# Mutating a minibinder against the nucleotide exchange factor GrpE

A loop proline, set between a histidine and a glycine, was the landmark of this site on GrpE, a nucleotide exchange factor from Alphaproteobacteria. A helical minibinder of 68 residues was modelled against it and mutated in rounds, each variant being compared with the best design so far, the current lead. All structures and effects on binding were computed, and are plausible estimates rather than measurements.

Target sequence: MNKKDAPFRPELVAQLCVEYWKLAAATEKALSVVLASDGKRLVAQLKFSKRQLDVLLQDLGLRLVDFSGERFHPGLAVSVDNPGDFEEDEALVVGKTIEPTVMSDMTVIRLGRVIVAPVKQEEE

Starting binder: MSLREEFRRLLEELLARNPNPEARELVEAFFATGSLRLYLRFNRRFPSDYAEFYPVFNLYYEIKREAR

Folding the sequences together gives this model.
């Protein structure tokens, strides 16, 4: 029985912050399809909760980094969730962030999760 | 210490400590070729190992940017 590393380990705290972020993102998406009159209270609560997350992150010395829209290269602190192959010289961007990266100063606490896409999307 | 010396030292340290021979093979193959496919295979198949090796991937791209 060796319980030296209590639940306040940075990795667990980072996971909580990411789950909080994901819930806020899901709520925001749900609100985008709700009539404005029906969602007004929840919009206000969402804004407050997002500010509270920012305060908590600052107090914890953590940053959530969203690479969405940035040119992708293997040096970004992310895991690539989408399957499939890309050409070796294909220009790629981060098209969607599933989970932000959690950093403490210059240290990666938790990799983000992203979907990458070609820079140019020309369908028939 | 130059970025190339820092990269070499860090890569050697991480390879020596990592217990997963498949991950080590993919890392070595990636740095020998620069192949996006090898990176994606490594990143997808061994995400925990990739997180451990991330600093050396970051250094690699810093070095490539300076060598332009």
């Amino acid at each position: 029985m060796n319980k030296k590393d209590a639940p306040f380990r940075p990795e667990l705290v980072a996971q909580l912050c990411v789950e909080y972020w994901k819930l806020a993102a899901a709520t925001e998406k749900a609100l985008s399809v709700v009539l404005a009159s029906d969602g007004k209270r929840l919009v206000a609560q969402l804004k407050f909760s997002k500010r509270q997350l920012d305060v908590l992150l600052q107090d914890l010395g953590l940053r959530l980094v969203d690479f969405s829209g940035e040119r992708f290269h293997p040096g970004l602190a992310v895991s690539v969730d989408n399957p499939g192959d890309f050409e070796e010289d294909e220009a790629l961007v981060v098209g969607k962030t599933i989970e932000p990266t959690v950093m403490s100063d210059m240290t990666v606490i938790r990799l983000g999760r992203v979907i990458v896409a070609p820079v140019k999307q020309e369908e028939e | 210490m130059s970025l190339r010396e820092e990269f070499r030292r860090l890569l050697e340290e991480l390879l020596a400590r990592n217990p997963n021979p498949e991950a080590r093979e993919l890392v070595e193959a990636f740095f020998a070729t620069g192949s996006l496919r090898l990176y994606l295979r490594f990143n997808r198949r061994f995400p925990s190992d990739y997180a451990e090796f991330y600093p050396v991937f970051n250094l690699y791209y810093e070095i490539k940017r300076e060598a332009r």

In the starting model, binder residues Tyr39, Phe57 and Tyr61 surrounded that proline, the target's Pro74. The binder's third helix also reached target Phe72, Val80 and Glu88, while its fourth ran along the loop from His73 to Ala77.

## Round 1: p.Tyr50His

Binder Tyr50, in the fourth helix, hydrogen-bonded to the backbone of target Pro74 and Leu76 and rested against Leu111. Against the starting design, p.Tyr50His was predicted to give a better binder, and it became the current lead.

Histidine exchanged those contacts for packing and a hydrogen bond with target Ser79. The shorter, polar ring may have been a better match for this strand serine, although neighbouring contacts also shifted.

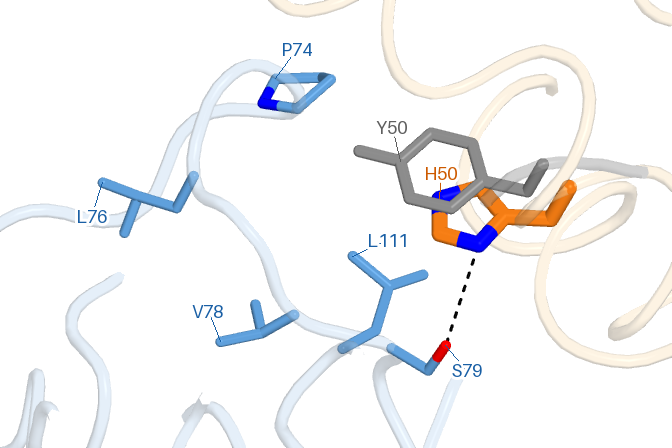
The p.Tyr50His mutation (old side chain gray, new orange) near target Pro74, Leu76, Ser79 and Leu111 (blue). These views use one predicted model apiece and draw its polar contacts as dashes; a bond that most other predictions lack is treated as absent in the text.

## Round 2: p.Asn58Leu

Binder Asn58, further along the fourth helix, only grazed target Gly75. Following p.Asn58Leu, the complex showed impaired predicted binding, and the mutation was dropped.

Leucine made equally scant contact, so the contacts did not explain the loss. A hydrophobic side chain may simply have been ill suited to exposed loop backbone.

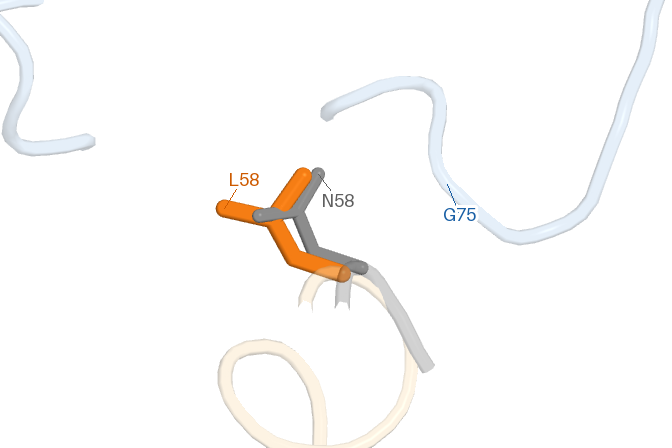
The p.Asn58Leu mutation beside target Gly75.

## Round 3: p.Leu40Phe + p.Tyr54Asn

Binder Leu40, in the third helix, lay against target Val80 and Phe86. Binder Tyr54, in the fourth, bonded to the Gly75 backbone and covered Leu76, Ala77 and Leu111. The two mutations together tightened the modelled grip, and both entered the current lead.

Phe40 spread across a hydrophobic patch of target Phe72, Val80, Pro83, Phe86 and Leu92. Asn54 bonded to the Leu76 backbone and still touched Leu111, while binder Asn58 settled against Gly75. Fuller burial and a closer approach to the loop were both plausible causes, but neither mutation was tested alone.

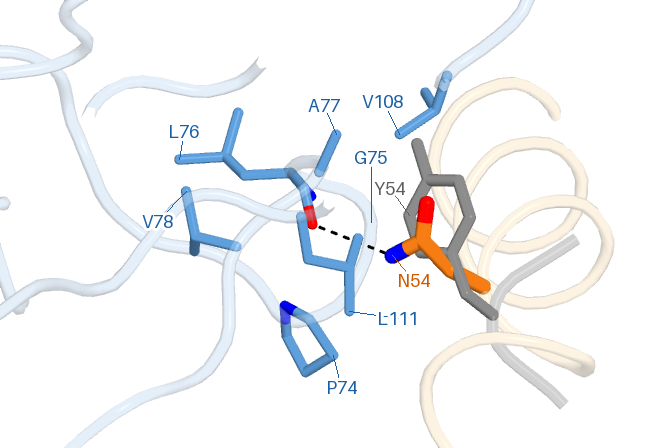
The p.Tyr54Asn mutation near target Gly75, Leu76, Ala77 and Leu111.

## Round 4: p.Asn58Leu

In the current lead, binder Asn58 now both touched target Gly75 and hydrogen-bonded to its backbone. In terms of predicted binding, the p.Asn58Leu variant was severely impaired, and it was discarded.

Leucine kept the contact but could not form the bond. This probably explained why the same mutation cost more than in round 2, when there had been no such bond to lose.

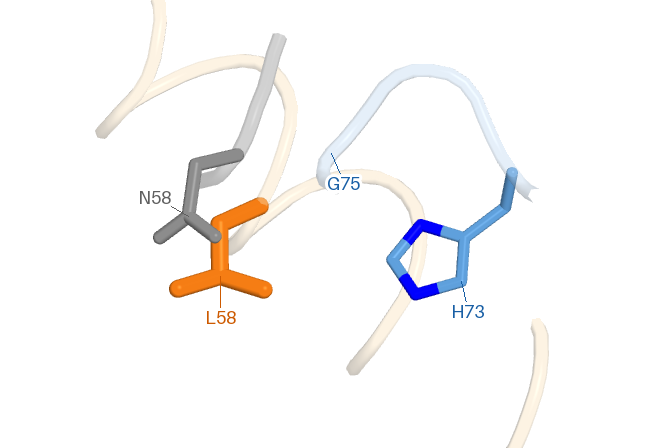
The p.Asn58Leu mutation near target His73 and Gly75.

## Round 5: p.Phe40Ile

Binder Phe40 covered the target's hydrophobic patch from Phe72 to Leu92. The interaction made by the p.Phe40Ile variant lost predicted strength against the current lead, so phenylalanine stayed.

Isoleucine reached only Phe72 and Phe86, and binder residues Asn43 and His50 lost contacts with target Ser79. Hydrophobicity alone appeared insufficient, since a compact, branched side chain could not span the same surface as the ring.

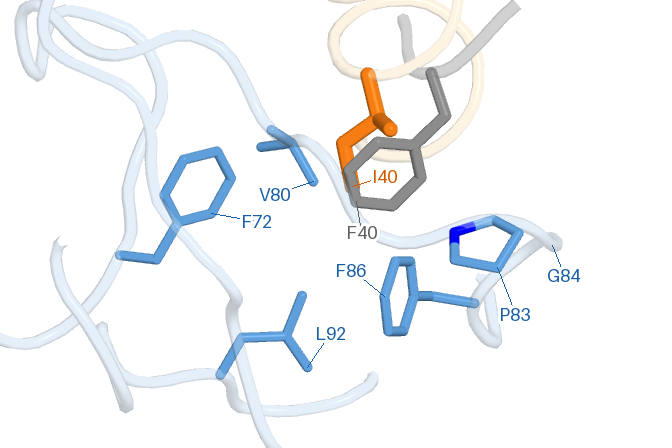
The p.Phe40Ile mutation among target Phe72, Val80, Pro83, Phe86 and Leu92.

## Round 6: p.Tyr61Ile

Binder Tyr61, in the fourth helix, lay over target His73 and Pro74. The binding prediction for p.Tyr61Ile was a large loss, and tyrosine was retained.

Isoleucine touched His73 but no longer Pro74, and binder Leu36 also lost the proline. Aromatic faces stack well against proline rings, an interaction that isoleucine presumably could not replace.

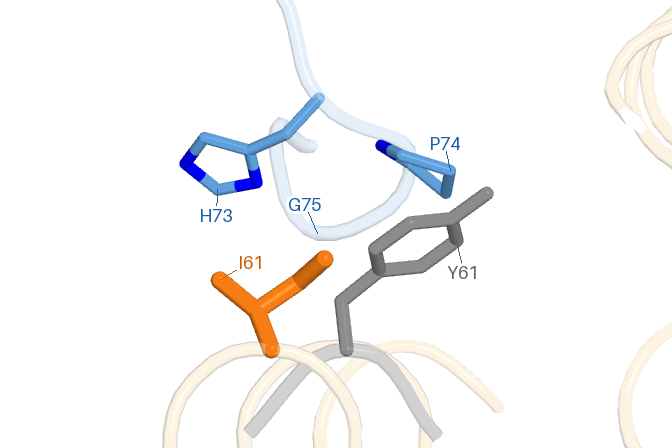
The p.Tyr61Ile mutation near target His73, Pro74 and Gly75.

## Round 7: p.Phe40Val

The next mutation again replaced binder Phe40, the ring on the target's hydrophobic patch. Against the current lead, p.Phe40Val was predicted to leave a much poorer binder, and it was not kept.

Valine reached only Phe72, and the binder's hydrogen bonds from Leu36 to target Glu88 and from Asn54 to Leu76 disappeared. The order of phenylalanine, isoleucine and valine suggested that the penalty grew as less of the patch was covered.

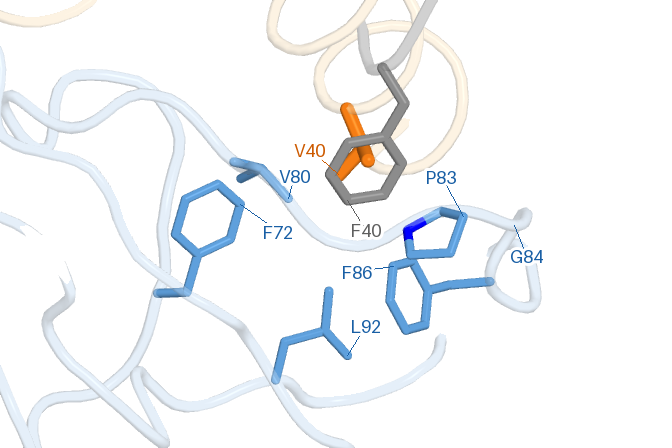
The p.Phe40Val mutation among target Phe72, Val80, Pro83, Phe86 and Leu92.

## Round 8: p.Phe40Asp

Binder Phe40, with its nonpolar target partners such as Phe72 and Val80, was then exchanged for aspartate. Following p.Phe40Asp, the complex showed greatly impaired predicted binding, and the current lead stood.

The variant could not be placed reliably on the target, so no new contacts could be assigned. A short, charged side chain would be expected to leave the patch unfilled and to be costly to bury.

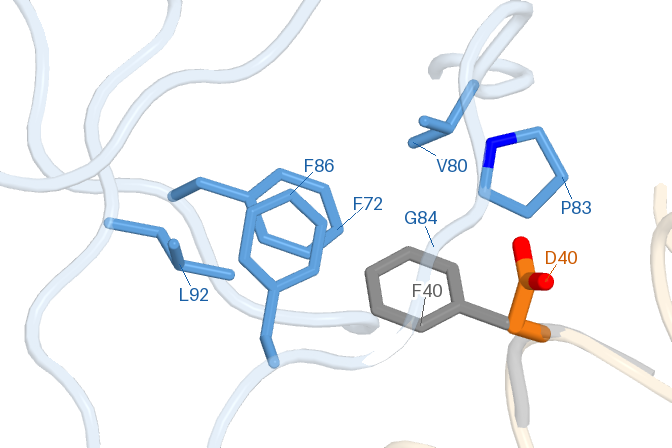
The p.Phe40Asp variant laid onto the earlier design's pose, near target Phe72, Val80 and Phe86.

## Round 9: p.Phe30His + p.Asn58Met

Binder Phe30, in the second helix, just brushed target Pro74, while binder Asn58 bonded to the Gly75 backbone. Altering both loosened the modelled grip, and neither mutation was carried forward.

His30 made no lasting target contact, and Met58 touched Gly75 without a hydrogen bond. That loss echoed round 4, although the two mutations could not be separated here.

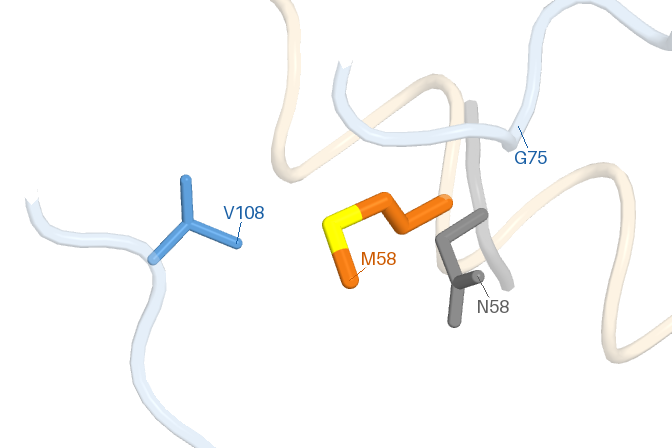
The p.Asn58Met mutation near target Gly75 and Val108.

## Round 10: p.Asn43Gln

Binder Asn43, in the third helix, hydrogen-bonded to target Ser79 and the Val80 backbone. The p.Asn43Gln variant was improved in predicted binding and became the current lead.

Glutamine gave up the Ser79 bond but kept the backbone bond and nestled against both residues. Its extra methylene probably added packing along the strand while preserving the amide. Elsewhere, binder Phe30 gained contact with target Pro74, and binder Asn54 with Ala77.

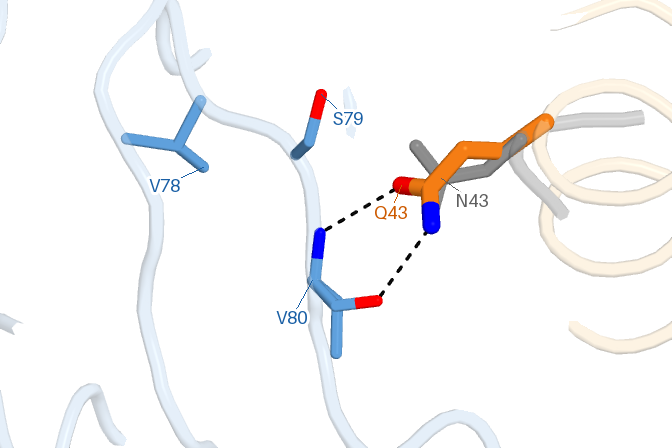
The p.Asn43Gln mutation beside target Val78, Ser79 and Val80.

## Round 11: p.Asn54Ser

Binder Asn54 bonded to the backbone of target Leu76 and touched Ala77 and Leu111. The interaction made by p.Asn54Ser was computed to be weaker than that of the current lead, and asparagine remained.

Serine lost the bond and hardly reached Ala77 or Leu111. Although polar, it was apparently too short to engage a loop to which both tyrosine and asparagine had bonded.

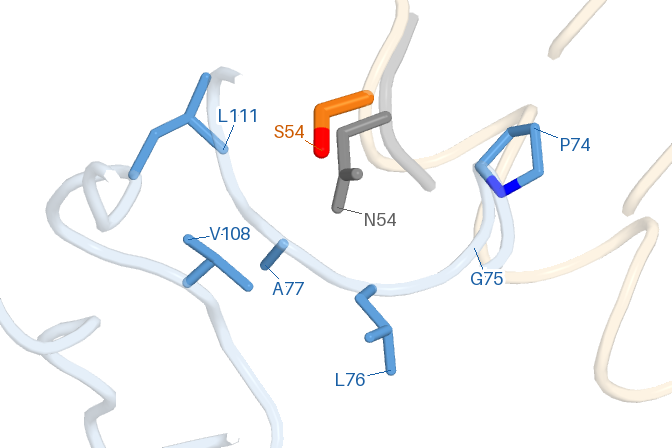
The p.Asn54Ser mutation near target Leu76, Ala77 and Leu111.

## Round 12: p.Leu36Gln

Binder Leu36, at the start of the third helix, leaned on target Pro74 and made a backbone hydrogen bond with Glu88. The prediction for p.Leu36Gln was a large loss of binding, and the mutation was rejected.

Glutamine kept that bond, added one to the Glu90 backbone and touched Leu92, but it left Pro74, as did binder Phe57. The new contacts apparently did not repay the loss of nonpolar cover over the proline.

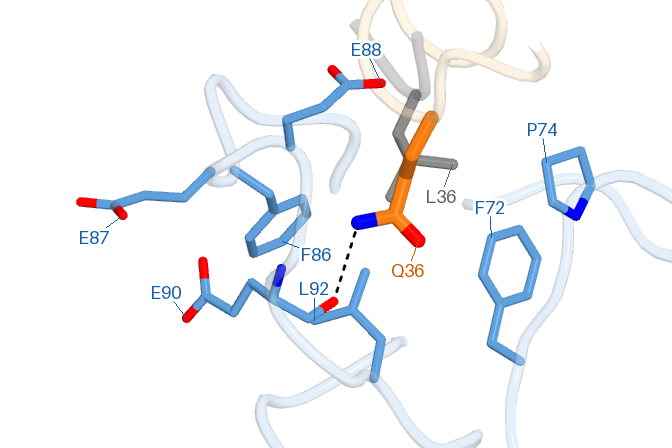
The p.Leu36Gln mutation near target Pro74, Glu88, Glu90 and Leu92.

## Round 13: p.Ala51Phe

Binder Ala51, in the fourth helix, touched target Leu111. Against the current lead, p.Ala51Phe was predicted to leave binding essentially unchanged, and alanine was kept.

Phenylalanine extended to target Val108 and Ile109 as well, while binder Tyr61 lost contact with Gly75. This edge of the site seemed to tolerate bulk without rewarding it.

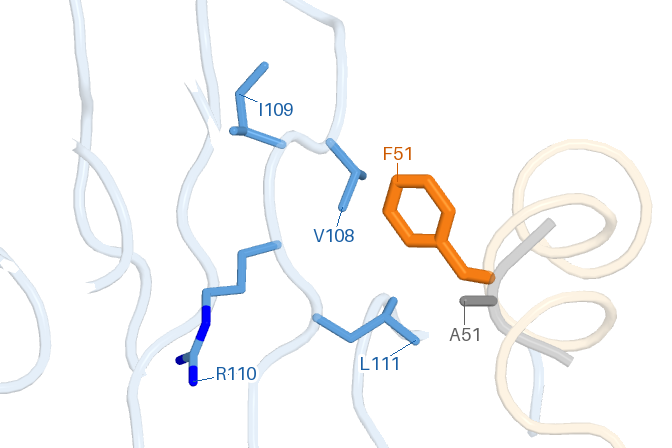
The p.Ala51Phe mutation near target Val108, Ile109 and Leu111.

## Round 14: p.Leu36His + p.Arg37Tyr

Binder Leu36 contacted target Pro74 and Glu88, and its neighbour Arg37 lay only marginally against Glu88. Following the double mutation, the complex showed much weaker predicted binding, and both changes were set aside.

His36 still touched Pro74 but lost the backbone bond to Glu88, and Tyr37 found no stable partner. Binder Phe57 again left the proline. Either a disturbed fit at position 36 or the removal of a positive charge near the glutamate could have contributed.

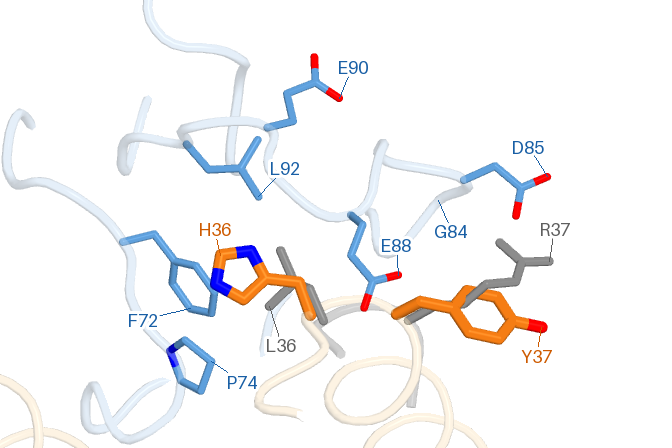
The p.Leu36His + p.Arg37Tyr mutations near target Pro74, Glu88 and Glu90.

## Round 15: p.Glu12Asp

Binder Glu12, in the first helix, had no persistent contact with the target. Altering it to aspartate left the modelled grip about as it was, and the current lead was retained.

Asp12 likewise stayed clear of the target, as might be expected of a conservative exchange away from the interface.

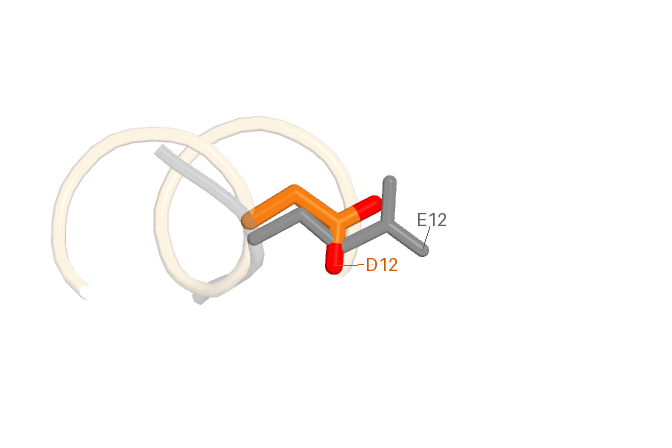
The p.Glu12Asp mutation, with no target residue close enough to be drawn.

## Round 16: p.Ala32Arg

Binder Ala32, in the second helix, also lacked a regular target partner. Predicted binding of the p.Ala32Arg variant was practically unchanged, and the mutation was not adopted.

Arginine made no lasting contact either, so its added length and charge presumably had little to act on.

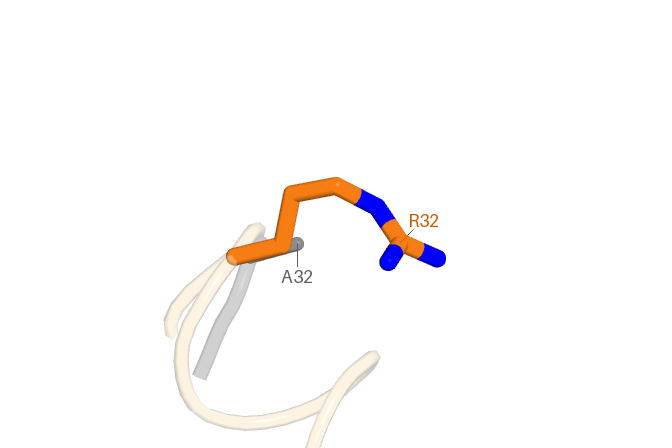
The p.Ala32Arg mutation, with no target residue near enough to be shown.

## Round 17: p.Gln43Glu

Binder Gln43 lay against target Ser79 and Val80 and bonded to the Val80 backbone. The interaction made by p.Gln43Glu lost much of its predicted strength, and glutamine stayed.

Glutamate retained a backbone bond and the Ser79 contact but no longer packed against Val80, and binder His50 lost Ser79. Because the two side chains are similar in shape, the likely cause was a negative charge, unable to donate a hydrogen bond, where neutral amides had been accommodated.

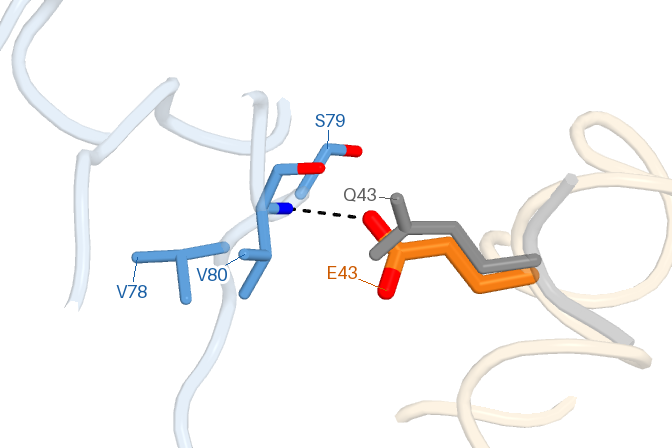
The p.Gln43Glu mutation beside target Val78, Ser79 and Val80.

## The final design and the preferences of the site

The best design was the lead from round 10, carrying p.Leu40Phe + p.Asn43Gln + p.Tyr50His + p.Tyr54Asn. It was predicted to bind far better than the starting design, with a confidently modelled interface.

Final binder: MSLREEFRRLLEELLARNPNPEARELVEAFFATGSLRLYFRFQRRFPSDHAEFNPVFNLYYEIKREAR

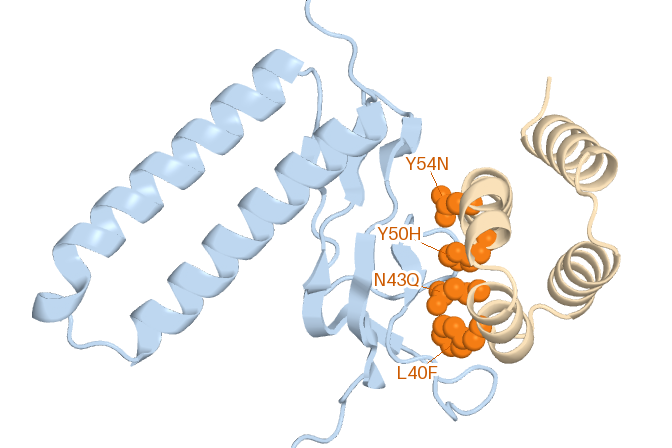
The whole final complex, with the target pale blue, the binder pale orange and the side chains that differ from the start as orange spheres.

The predictions favored nonpolar and aromatic cover around target Pro74, notably from binder Leu36 and Tyr61, accompanied by Phe30, Tyr39 and Phe57. They also favored a large aromatic residue at binder position 40, against target Phe72, Val80 and Pro83.

Along the target's loop and strand, they favored neutral polar side chains of suitable reach: binder Gln43 at Val80, His50 at Ser79, Asn54 at Leu76 and Asn58 at Gly75. Binder Ser35 and the Leu36 backbone completed the interface at target Glu88.

The changes to avoid, on these predictions, were smaller side chains at binder position 40, negative charge at 40 or 43, glutamine at 36, serine at 54, nonpolar replacements at 58 and loss of the ring at 61. The mutations tried at positions 12, 32 and 51 made little predicted difference.